# Nanobody mutations against a PqqD family protein

The target was an HPr-rel-A system PqqD family protein from Gammaproteobacteria.

Target sequence: MDDSERLPRRAVLARLAISESGFVFDPTTGHSFIVNETGLVVLRRLQAGSPMRDLIVTLQDDYDAAPAELERDVLEFVGSLRKLVDAQ

Starting nanobody, numbered sequentially along the chain: QVQLVESGGGLVRPGGSLRLSCAASGSTSGIVLMGWYRQAPGKQRELVARITRGGNTDYADSVKGRFTISRDNAKNAVYLQMNSLKPEDTAVYYCNANDIRNMFGEYWGQGTQVTVSS

The two are predicted to dock like this:
């Protein structure tokens, strides 16, 4: 299963307005929400098109965490993000 | 749940030093980023320094070379060594932590006052 089925589409990510404070606005759904600094790092990398594998490698050294734990936690974040940005 | 408790604040003369401590307790296994923010009267809270669990640090320009952040992963504690203190460093200092398991929230301590005055 490739990353395109597990991650939000690039067009959805690209439309989000993200501030340095972690405030996020989705003009399509009208939703706004706040992410913490860790969430901001993850969200910016996803917005830039990083595949899950590359994102996990980047975070692994910085956070001193096992890849499987990081992947699980990122996927949970993405799942929550989808609920906030899906207009259907 | 995570609780953060700061200590080490106080009154100090210009040029002096203080060491702040922050201890995290509770469900701490997911904490990957800890740091210090400060807020002076009438100003917005600003980043001072932060450190990842892997040891990478980031500092505000105004404190580089004077402040050093460190952590003890076994104790779930973060420290801020503040040297060459200036009156403009006067603020309430807050400990902050991010849990990788919840990227929509963060934890804050109650704050510790640092006053630099002659």
């Amino acid at each position: 299963m490739d990353d395109s089925e597990r991650l939000p589409r690039r067009a959805v990510l690209a439309r989000l307005a993200i501030s340095e404070s972690g405030f996020v606005f989705d003009p399509t759904t009208g939703h706004s929400f706040i992410v913490n600094e860790t969430g901001l790092v993850v969200l910016r990398r996803l917005q830039a098109g990083s595949p899950m594998r590359d994102l996990i490698v980047t975070l692994q050294d910085d956070y001193d965490a096992a890849p499987a734990e990081l992947e699980r936690d990122v996927l949970e974040f993405v799942g929550s993000l989808r609920k906030l940005v899906d207009a259907q | 749940q995570v609780q953060l408790v700061e200590s080490g604040g106080g009154l100090v003369r210009p040029g002096g030093s203080l060491r702040l401590s922050c201890a995290a307790s509770g469900s701490t296994s997911g904490i990957v980023l800890m740091g210090w923010y400060r807020q002076a009267p009438g100003k917005q809270r600003e980043l001072v320094a932060r450190i990842t669990r892997g040891g990478n640090t980031d500092y505000a320009d105004s404190v580089k070379g004077r402040f050093t952040i460190s952590r003890d992963n076994a104790k779930n504690a973060v420290y801020l060594q503040m040297n060459s203190l200036k009156p403009e460093d006067t603020a309430v200092y807050y400990c902050n932590a991010n849990d990788i398991r919840n990227m929509f929230g963060e934890y804050w301590g109650q704050g510790t006052q640092v006053t630099v005055s002659s």

All structures and binding effects were computed with a model, not measured.

## 1. Positions 50 and 52

The first mutant had tyrosine in place of Arg50 and lysine in place of Thr52, both in the binder's CDR2 loop. Arg50 had formed a salt bridge with target Glu37, while Thr52 had hydrogen-bonded to target Asp62 and packed against Tyr63. Predicted affinity fell sharply, and no reliable pose emerged. Tyrosine could not supply arginine's charge, and lysine may have been too long for threonine's site.

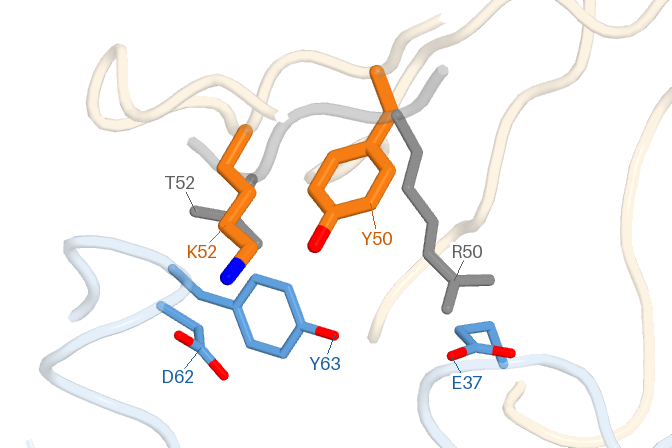
Tyrosine in place of Arg50 and lysine in place of Thr52 near target Glu37, Asp62 and Tyr63, with old side chains gray, new ones orange and target residues blue. Each close-up shows one of several predicted models, with close polar atoms joined by dashes; the discussion ignores those that don't recur across predictions.

## 2. Positions 98 and 99

In CDR3, glycine went in place of Asn98 and glutamate in place of Asp99. Asn98 had hydrogen-bonded to target Glu37 and Thr38, whereas Asp99 had only grazed target Asn36. The mutant ranked far worse. It could not be placed with confidence, plausibly because glycine had no side chain to make those bonds.

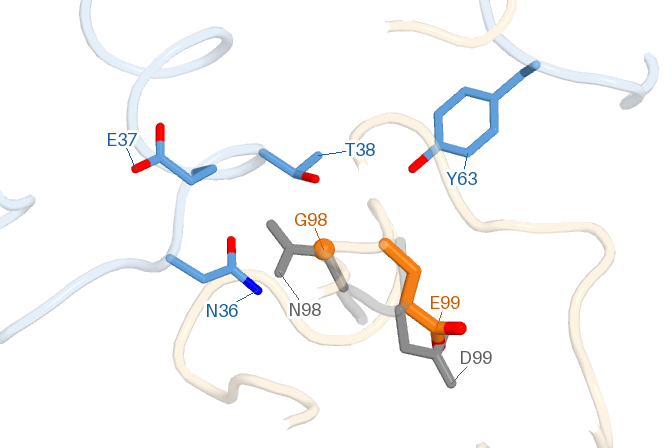
Glycine in place of Asn98 and glutamate in place of Asp99, with target Asn36, Glu37 and Thr38.

## 3. Positions 54 and 105

This mutant carried threonine in place of Gly54 (CDR2) and glutamate in place of Gly105 (CDR3). The glycine backbones had bonded to target Asp62 and Asn36, respectively. It was predicted to bind worse. Both bonds survived and Thr54 reached target Asp61, but binder Thr52 and Arg53 each lost a hydrogen bond, suggesting a disturbed CDR2.

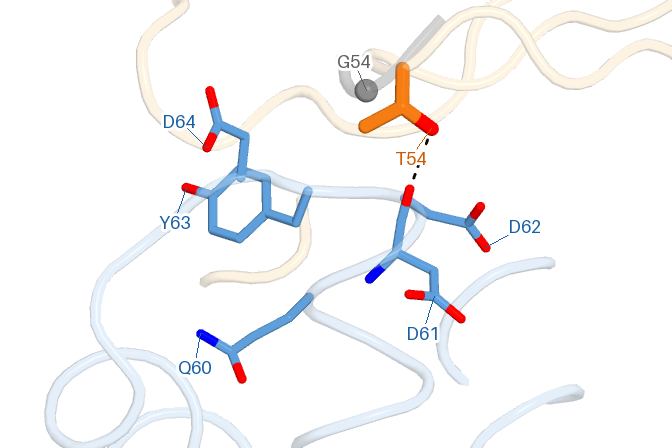
Threonine in place of Gly54, with target Asp61, Asp62 and Tyr63.

## 4. Positions 28 and 105

Glutamate in place of Gly105, whose backbone bonded to target Asn36, was next paired with isoleucine in place of Thr28, a CDR1 residue without a lasting contact. Predicted affinity rose, and this became the parent sequence. Ile28 made no stable contact either, Glu105 kept the bond, and binder Glu106 now packed against Asn36. Neither mutation could be credited alone, but the result pointed to Thr54 as the previous mutant's liability.

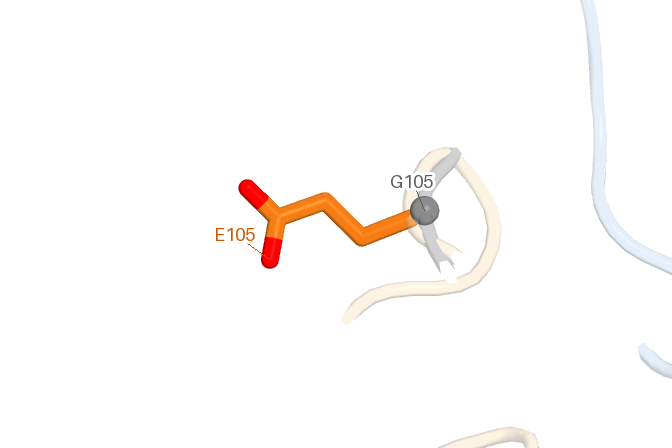
Glutamate in place of Gly105, with no target residue close enough to draw.

## 5. Positions 52 and 56

CDR2 received tryptophan in place of Thr52 and tyrosine in place of Asn56. Both old residues had hydrogen-bonded to target Asp62, and Thr52 had also touched target Tyr63. The mutant ranked far below the parent sequence and had no dependable pose. Two large rings probably overfilled a site suited to small residues.

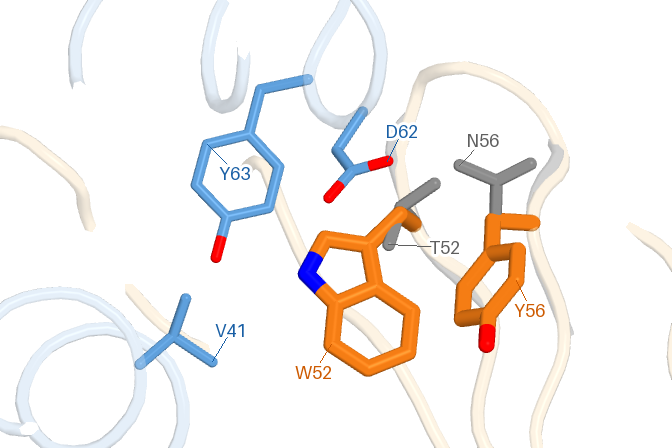
Tryptophan in place of Thr52 and tyrosine in place of Asn56, laid onto the earlier design's pose beside target Asp62 and Tyr63.

## 6. Positions 98 and 106

The CDR3 mutations here were aspartate in place of Asn98, which bonded to target Glu37 and Thr38, and glutamine in place of Glu106, which lay against target Asn36. The pair was predicted to bind better, giving a new parent sequence.

Asp98 kept the hydrogen bonds and added packing against Glu37. Those target residues lay at the start of a helix, where exposed backbone NH groups often favor a negative charge. Gln106, whose amide could donate hydrogen bonds as well as accept them, bonded to the backbone of target Ser21 and Val35 and touched Ile34. Either mutation could have helped.

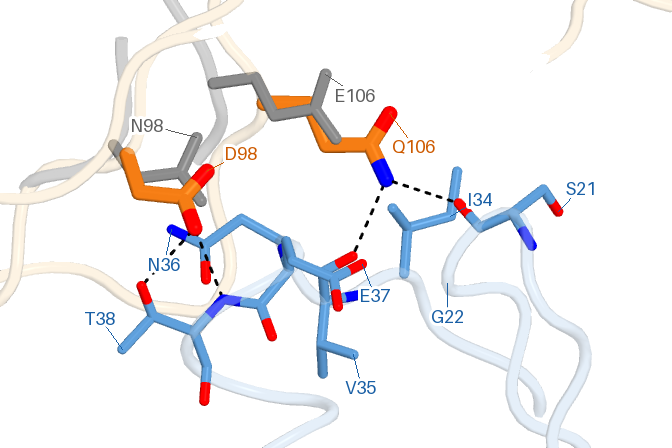
Aspartate in place of Asn98 and glutamine in place of Glu106, with target Ser21 and Ile34 through Thr38.

## 7. Position 100

Valine went in place of Ile100, a CDR3 residue touching target Tyr63, Leu70 and Asp73. Predicted affinity rose, and the mutation joined the parent sequence. Val100 gave up Leu70 but kept the other two, while binder Arg53 regained packing against Tyr63 that had lapsed in mutant 6. The smaller side chain may have let both loops settle around that ring.

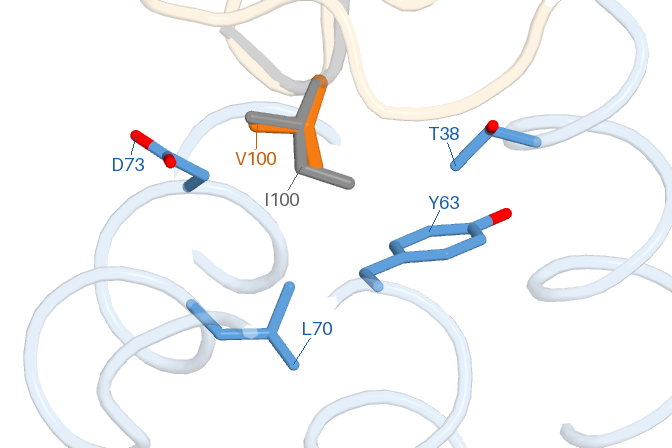
Valine in place of Ile100, with target Tyr63, Leu70 and Asp73.

## 8. Positions 54 and 99

This mutant had histidine in place of Gly54, backbone-bonded to target Asp62, and threonine in place of Asp99, which brushed target Asn36. It ranked far worse. Thr99 gained a backbone bond to Asn36, but His54 traded its bond for contact with target Asp64, and binder Arg53 and Asn56 lost their hydrogen bonds. A side chain at 54 again seemed to unsettle CDR2, though Thr99 may have contributed.

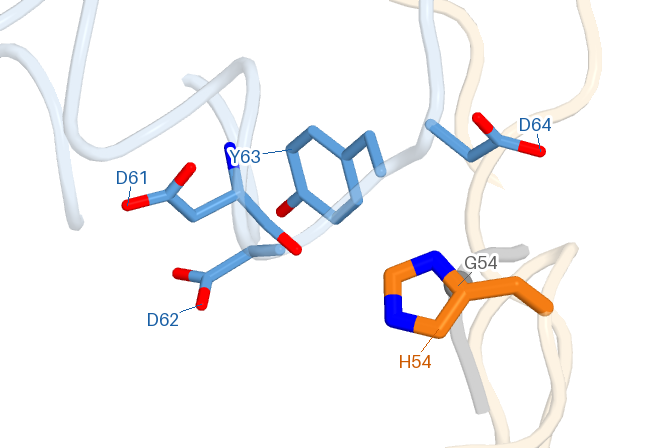
Histidine in place of Gly54, with target Asp62, Tyr63 and Asp64.

## 9. Position 99

Glutamate in place of Asp99, at the fringe of target Asn36, was now tested alone. Predicted affinity fell. Glu99 made a backbone bond to Asn36, while binder Arg53 stopped packing against target Tyr63. The contacts offered no clear explanation.

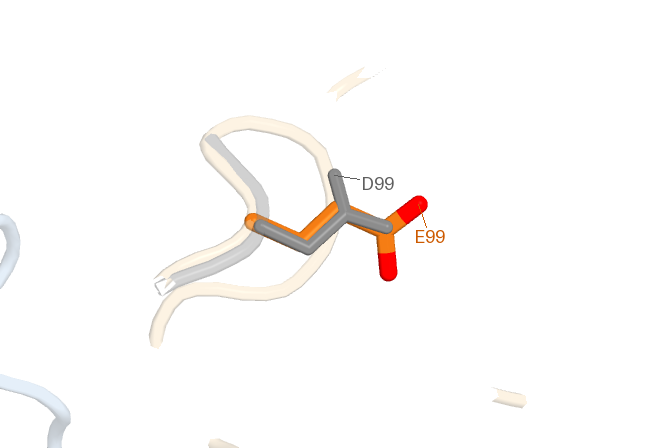
Glutamate in place of Asp99, with no target residue within drawing range.

## 10. Position 99

The next mutant had tyrosine in place of Asp99, the same residue skimming target Asn36. It was predicted to bind much worse. Tyr99 also made the backbone bond, but binder Glu105 lost its own bond to Asn36, and Asp98 and Arg53 lost packing against target Thr38 and Tyr63, respectively. Since every replacement at 99 had accompanied a decline, aspartate may have helped shape CDR3.

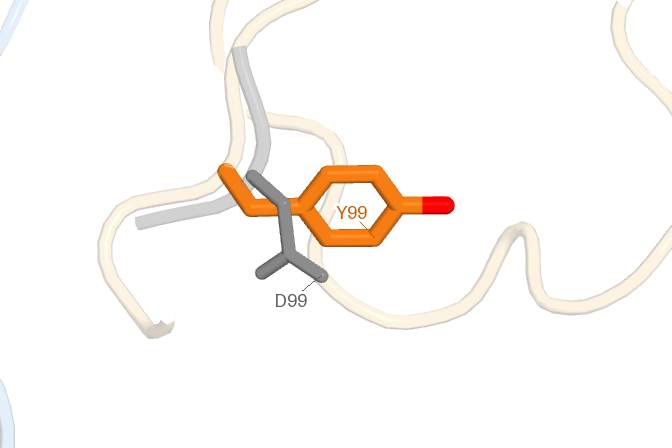
Tyrosine in place of Asp99, with no target residue near enough to show.

## 11. Position 98

Asparagine in place of Asp98 restored the starting residue at the site bonding to target Glu37 and Thr38. Predicted affinity dropped steeply. Asn98 held Glu37 but lost Thr38, and binder Val100 left target Tyr63 and Asp73. Asparagine had made the Thr38 bonds in earlier designs, so it could fit, but in this background the charged aspartate appeared to anchor the helix more securely.

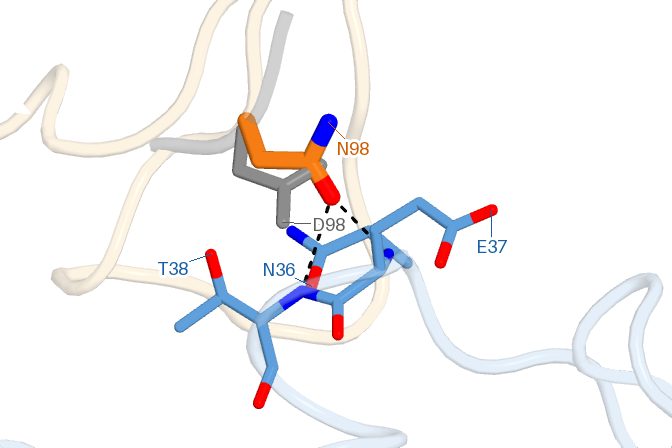
Asparagine in place of Asp98, with target Asn36, Glu37 and Thr38.

## 12. Positions 100 and 106

Phenylalanine went in place of Val100, which touched target Tyr63 and Asp73, and asparagine in place of Gln106, which bonded to target Ser21 and Val35. The mutant ranked far worse. Phe100 exchanged Tyr63 for Leu70, and Asn106 touched only target Asn36. The ring was probably too bulky and the amide too short, though their effects were not separated.

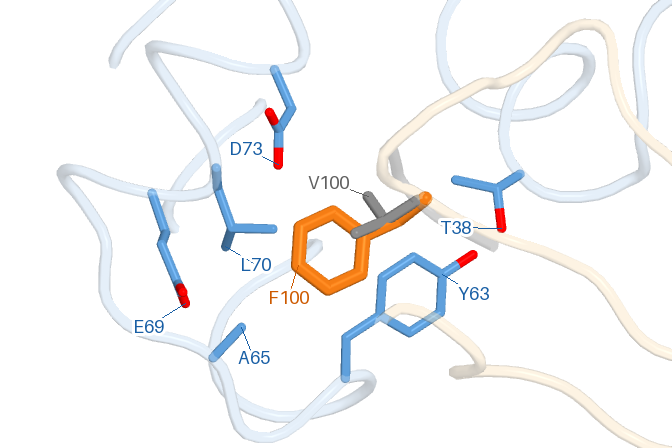
Phenylalanine in place of Val100, with target Tyr63, Leu70 and Asp73.

## 13. Position 56

Glycine in place of Asn56 removed a CDR2 side chain hydrogen-bonded to target Asp62. Predicted affinity was essentially unchanged, and the parent sequence was retained. Gly56 had no persistent contact, so the bond seemed dispensable, perhaps because water could replace it.

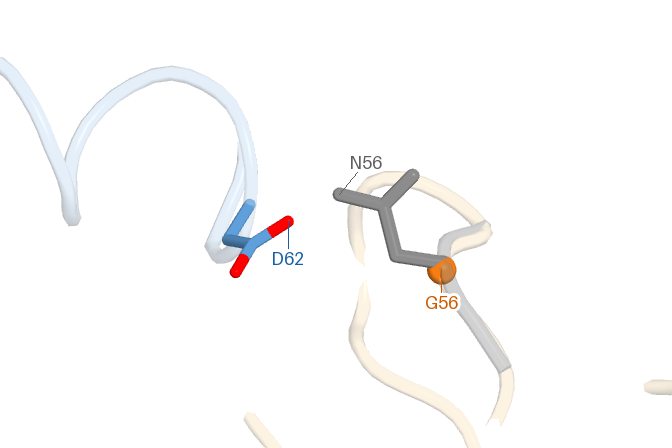
Glycine in place of Asn56, with target Asp62.

## 14. Positions 101 and 106

CDR3 took histidine in place of Arg101, which scarcely met target Asp73, and tyrosine in place of Gln106, bonded to target Ser21 and Val35. This mutant was predicted to bind far worse. Yet His101 hydrogen-bonded to Asp73, and Tyr106 kept both bonds while packing more widely. The contacts did not explain the decline, although losing a positive charge near an acidic surface may have mattered.

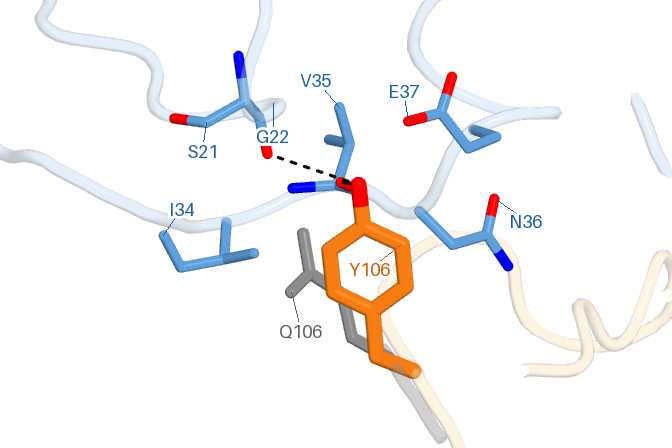
Tyrosine in place of Gln106, with target Ser21 and Ile34 through Glu37.

## 15. Position 104

Isoleucine went in place of Phe104, the CDR3 ring lying against target Phe33, Val35, Phe77, Ser80, Leu81 and Leu84. The mutant ranked worse. Ile104 reached only Phe77, suggesting that this largely hydrophobic pocket needed size and shape as well as a nonpolar side chain.

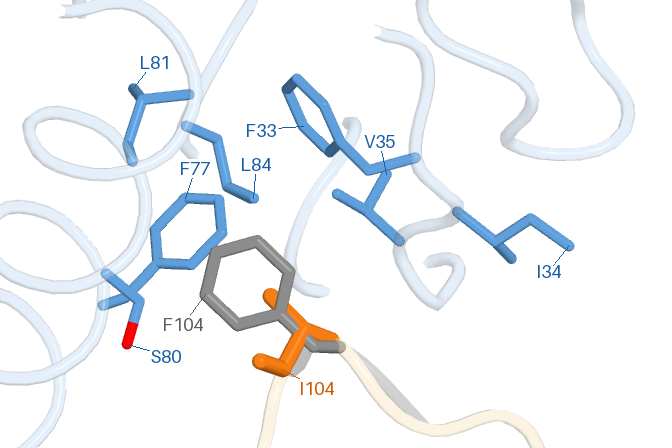
Isoleucine in place of Phe104, with target Phe33, Val35, Phe77, Ser80, Leu81 and Leu84.

## 16. Positions 32 and 105

This mutant combined threonine in place of Val32, a CDR1 contact with target Tyr63, and leucine in place of Glu105, backbone-bonded to target Asn36. Predicted affinity fell a long way. Both contacts persisted and Thr32 added a bond to target Thr38, but binder Thr52 and Arg53 lost their bonds to target Asp62 and Tyr63. The new hydroxyl may have displaced CDR2, although Leu105 could have shared responsibility.

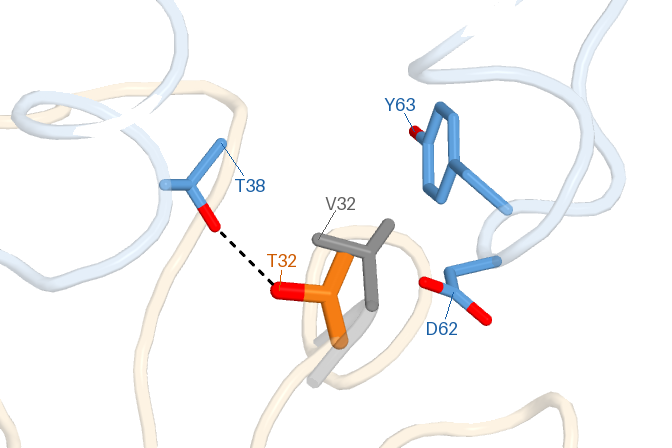
Threonine in place of Val32, with target Thr38, Asp62 and Tyr63.

## 17. Positions 52 and 103

Valine in place of Thr52 came with tyrosine in place of Met103. Thr52 had bonded to the backbone of target Asp62, and Met103, in CDR3, had nestled among target Thr38, Gly39, Val42, Val74 and Phe77. The mutant ranked much worse. Val52 kept its packing but, lacking a hydroxyl, lost the bond. Tyr103 kept methionine's partners, but binder Val100 left target Asp73. The missing bond or crowding by the rigid ring could have been the cause.

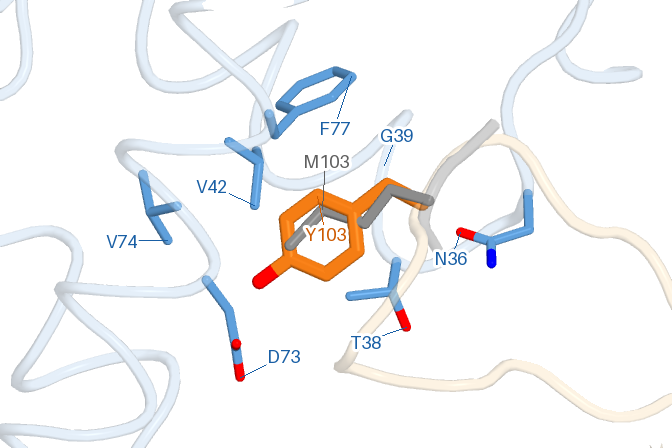
Tyrosine in place of Met103, with target Thr38, Gly39, Val42, Val74 and Phe77.

## 18. Position 98

Tyrosine went in place of Asp98, which fitted against target Asn36 and bonded to Glu37 and Thr38. The mutant was predicted to bind far worse, with no trustworthy pose. A large neutral ring probably could not reproduce aspartate's compact bonding at the helix end.

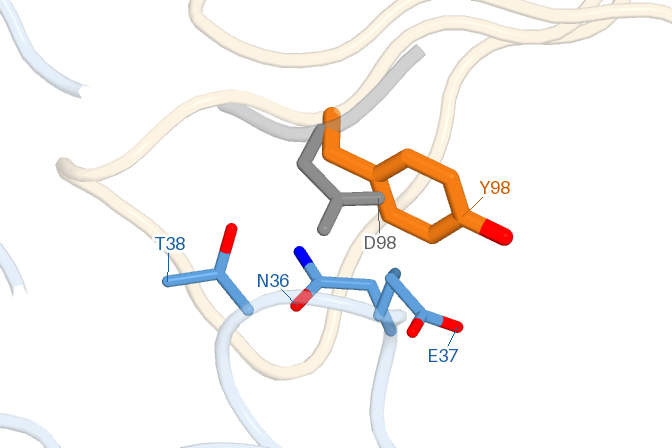
Tyrosine in place of Asp98, with target Asn36, Glu37 and Thr38.

## 19. Positions 32 and 53

This mutant had tryptophan in place of Val32 and tyrosine in place of Arg53. Both old residues had packed against target Tyr63, and Arg53 had also bonded to its backbone. Predicted affinity fell greatly. Trp32 made no lasting contact, Tyr53 merely brushed target Asp62 and Asp64, and binder Thr52 lost its hydrogen bond. The rings likely pushed the binder off this patch.

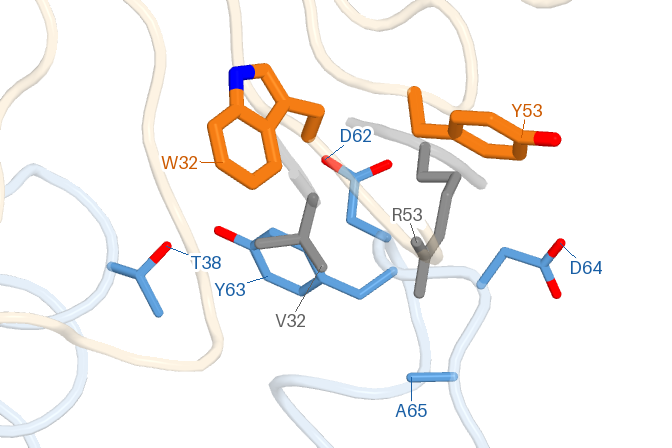
Tryptophan in place of Val32 and tyrosine in place of Arg53, with target Asp62, Tyr63 and Asp64.

## The final design and what the target favored

Mutant 7 was the best overall, ranking far better than the start with a confidently predicted interface. It carried Ile28, Asp98, Val100, Glu105 and Gln106.

Final sequence: QVQLVESGGGLVRPGGSLRLSCAASGSISGIVLMGWYRQAPGKQRELVARITRGGNTDYADSVKGRFTISRDNAKNAVYLQMNSLKPEDTAVYYCNADDVRNMFEQYWGQGTQVTVSS

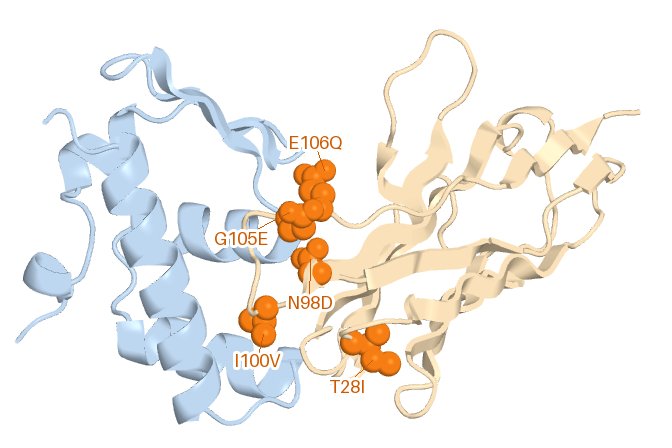
The final complex, with the target pale blue, the binder pale orange and side chains differing from the start as orange spheres.

In CDR3, the predictions favored aspartate at 98 against target Glu37 and Thr38, a small hydrophobic valine at 100 beside target Tyr63, and phenylalanine at 104 in the pocket around target Phe77. Asp99 was best kept despite its scant contact. Backbone bonds from binder residues 102, 103 and 105 held target Asn36.

Evidence from paired mutations, and therefore less certain, favored flexible Met103 against the target's helices, Gln106 reaching target Ser21 and Val35, and Arg50 opposite target Glu37. Around target Asp62 and Tyr63, it favored nonpolar Val32, the hydroxyl of Thr52, Arg53 and glycine at 54, while Asn56 proved expendable when tested alone.

The main thing to avoid was added bulk: every mutant that introduced an aromatic ring ranked far worse. Extra hydrogen bonds were no assurance of higher predicted affinity, especially when established contacts loosened elsewhere.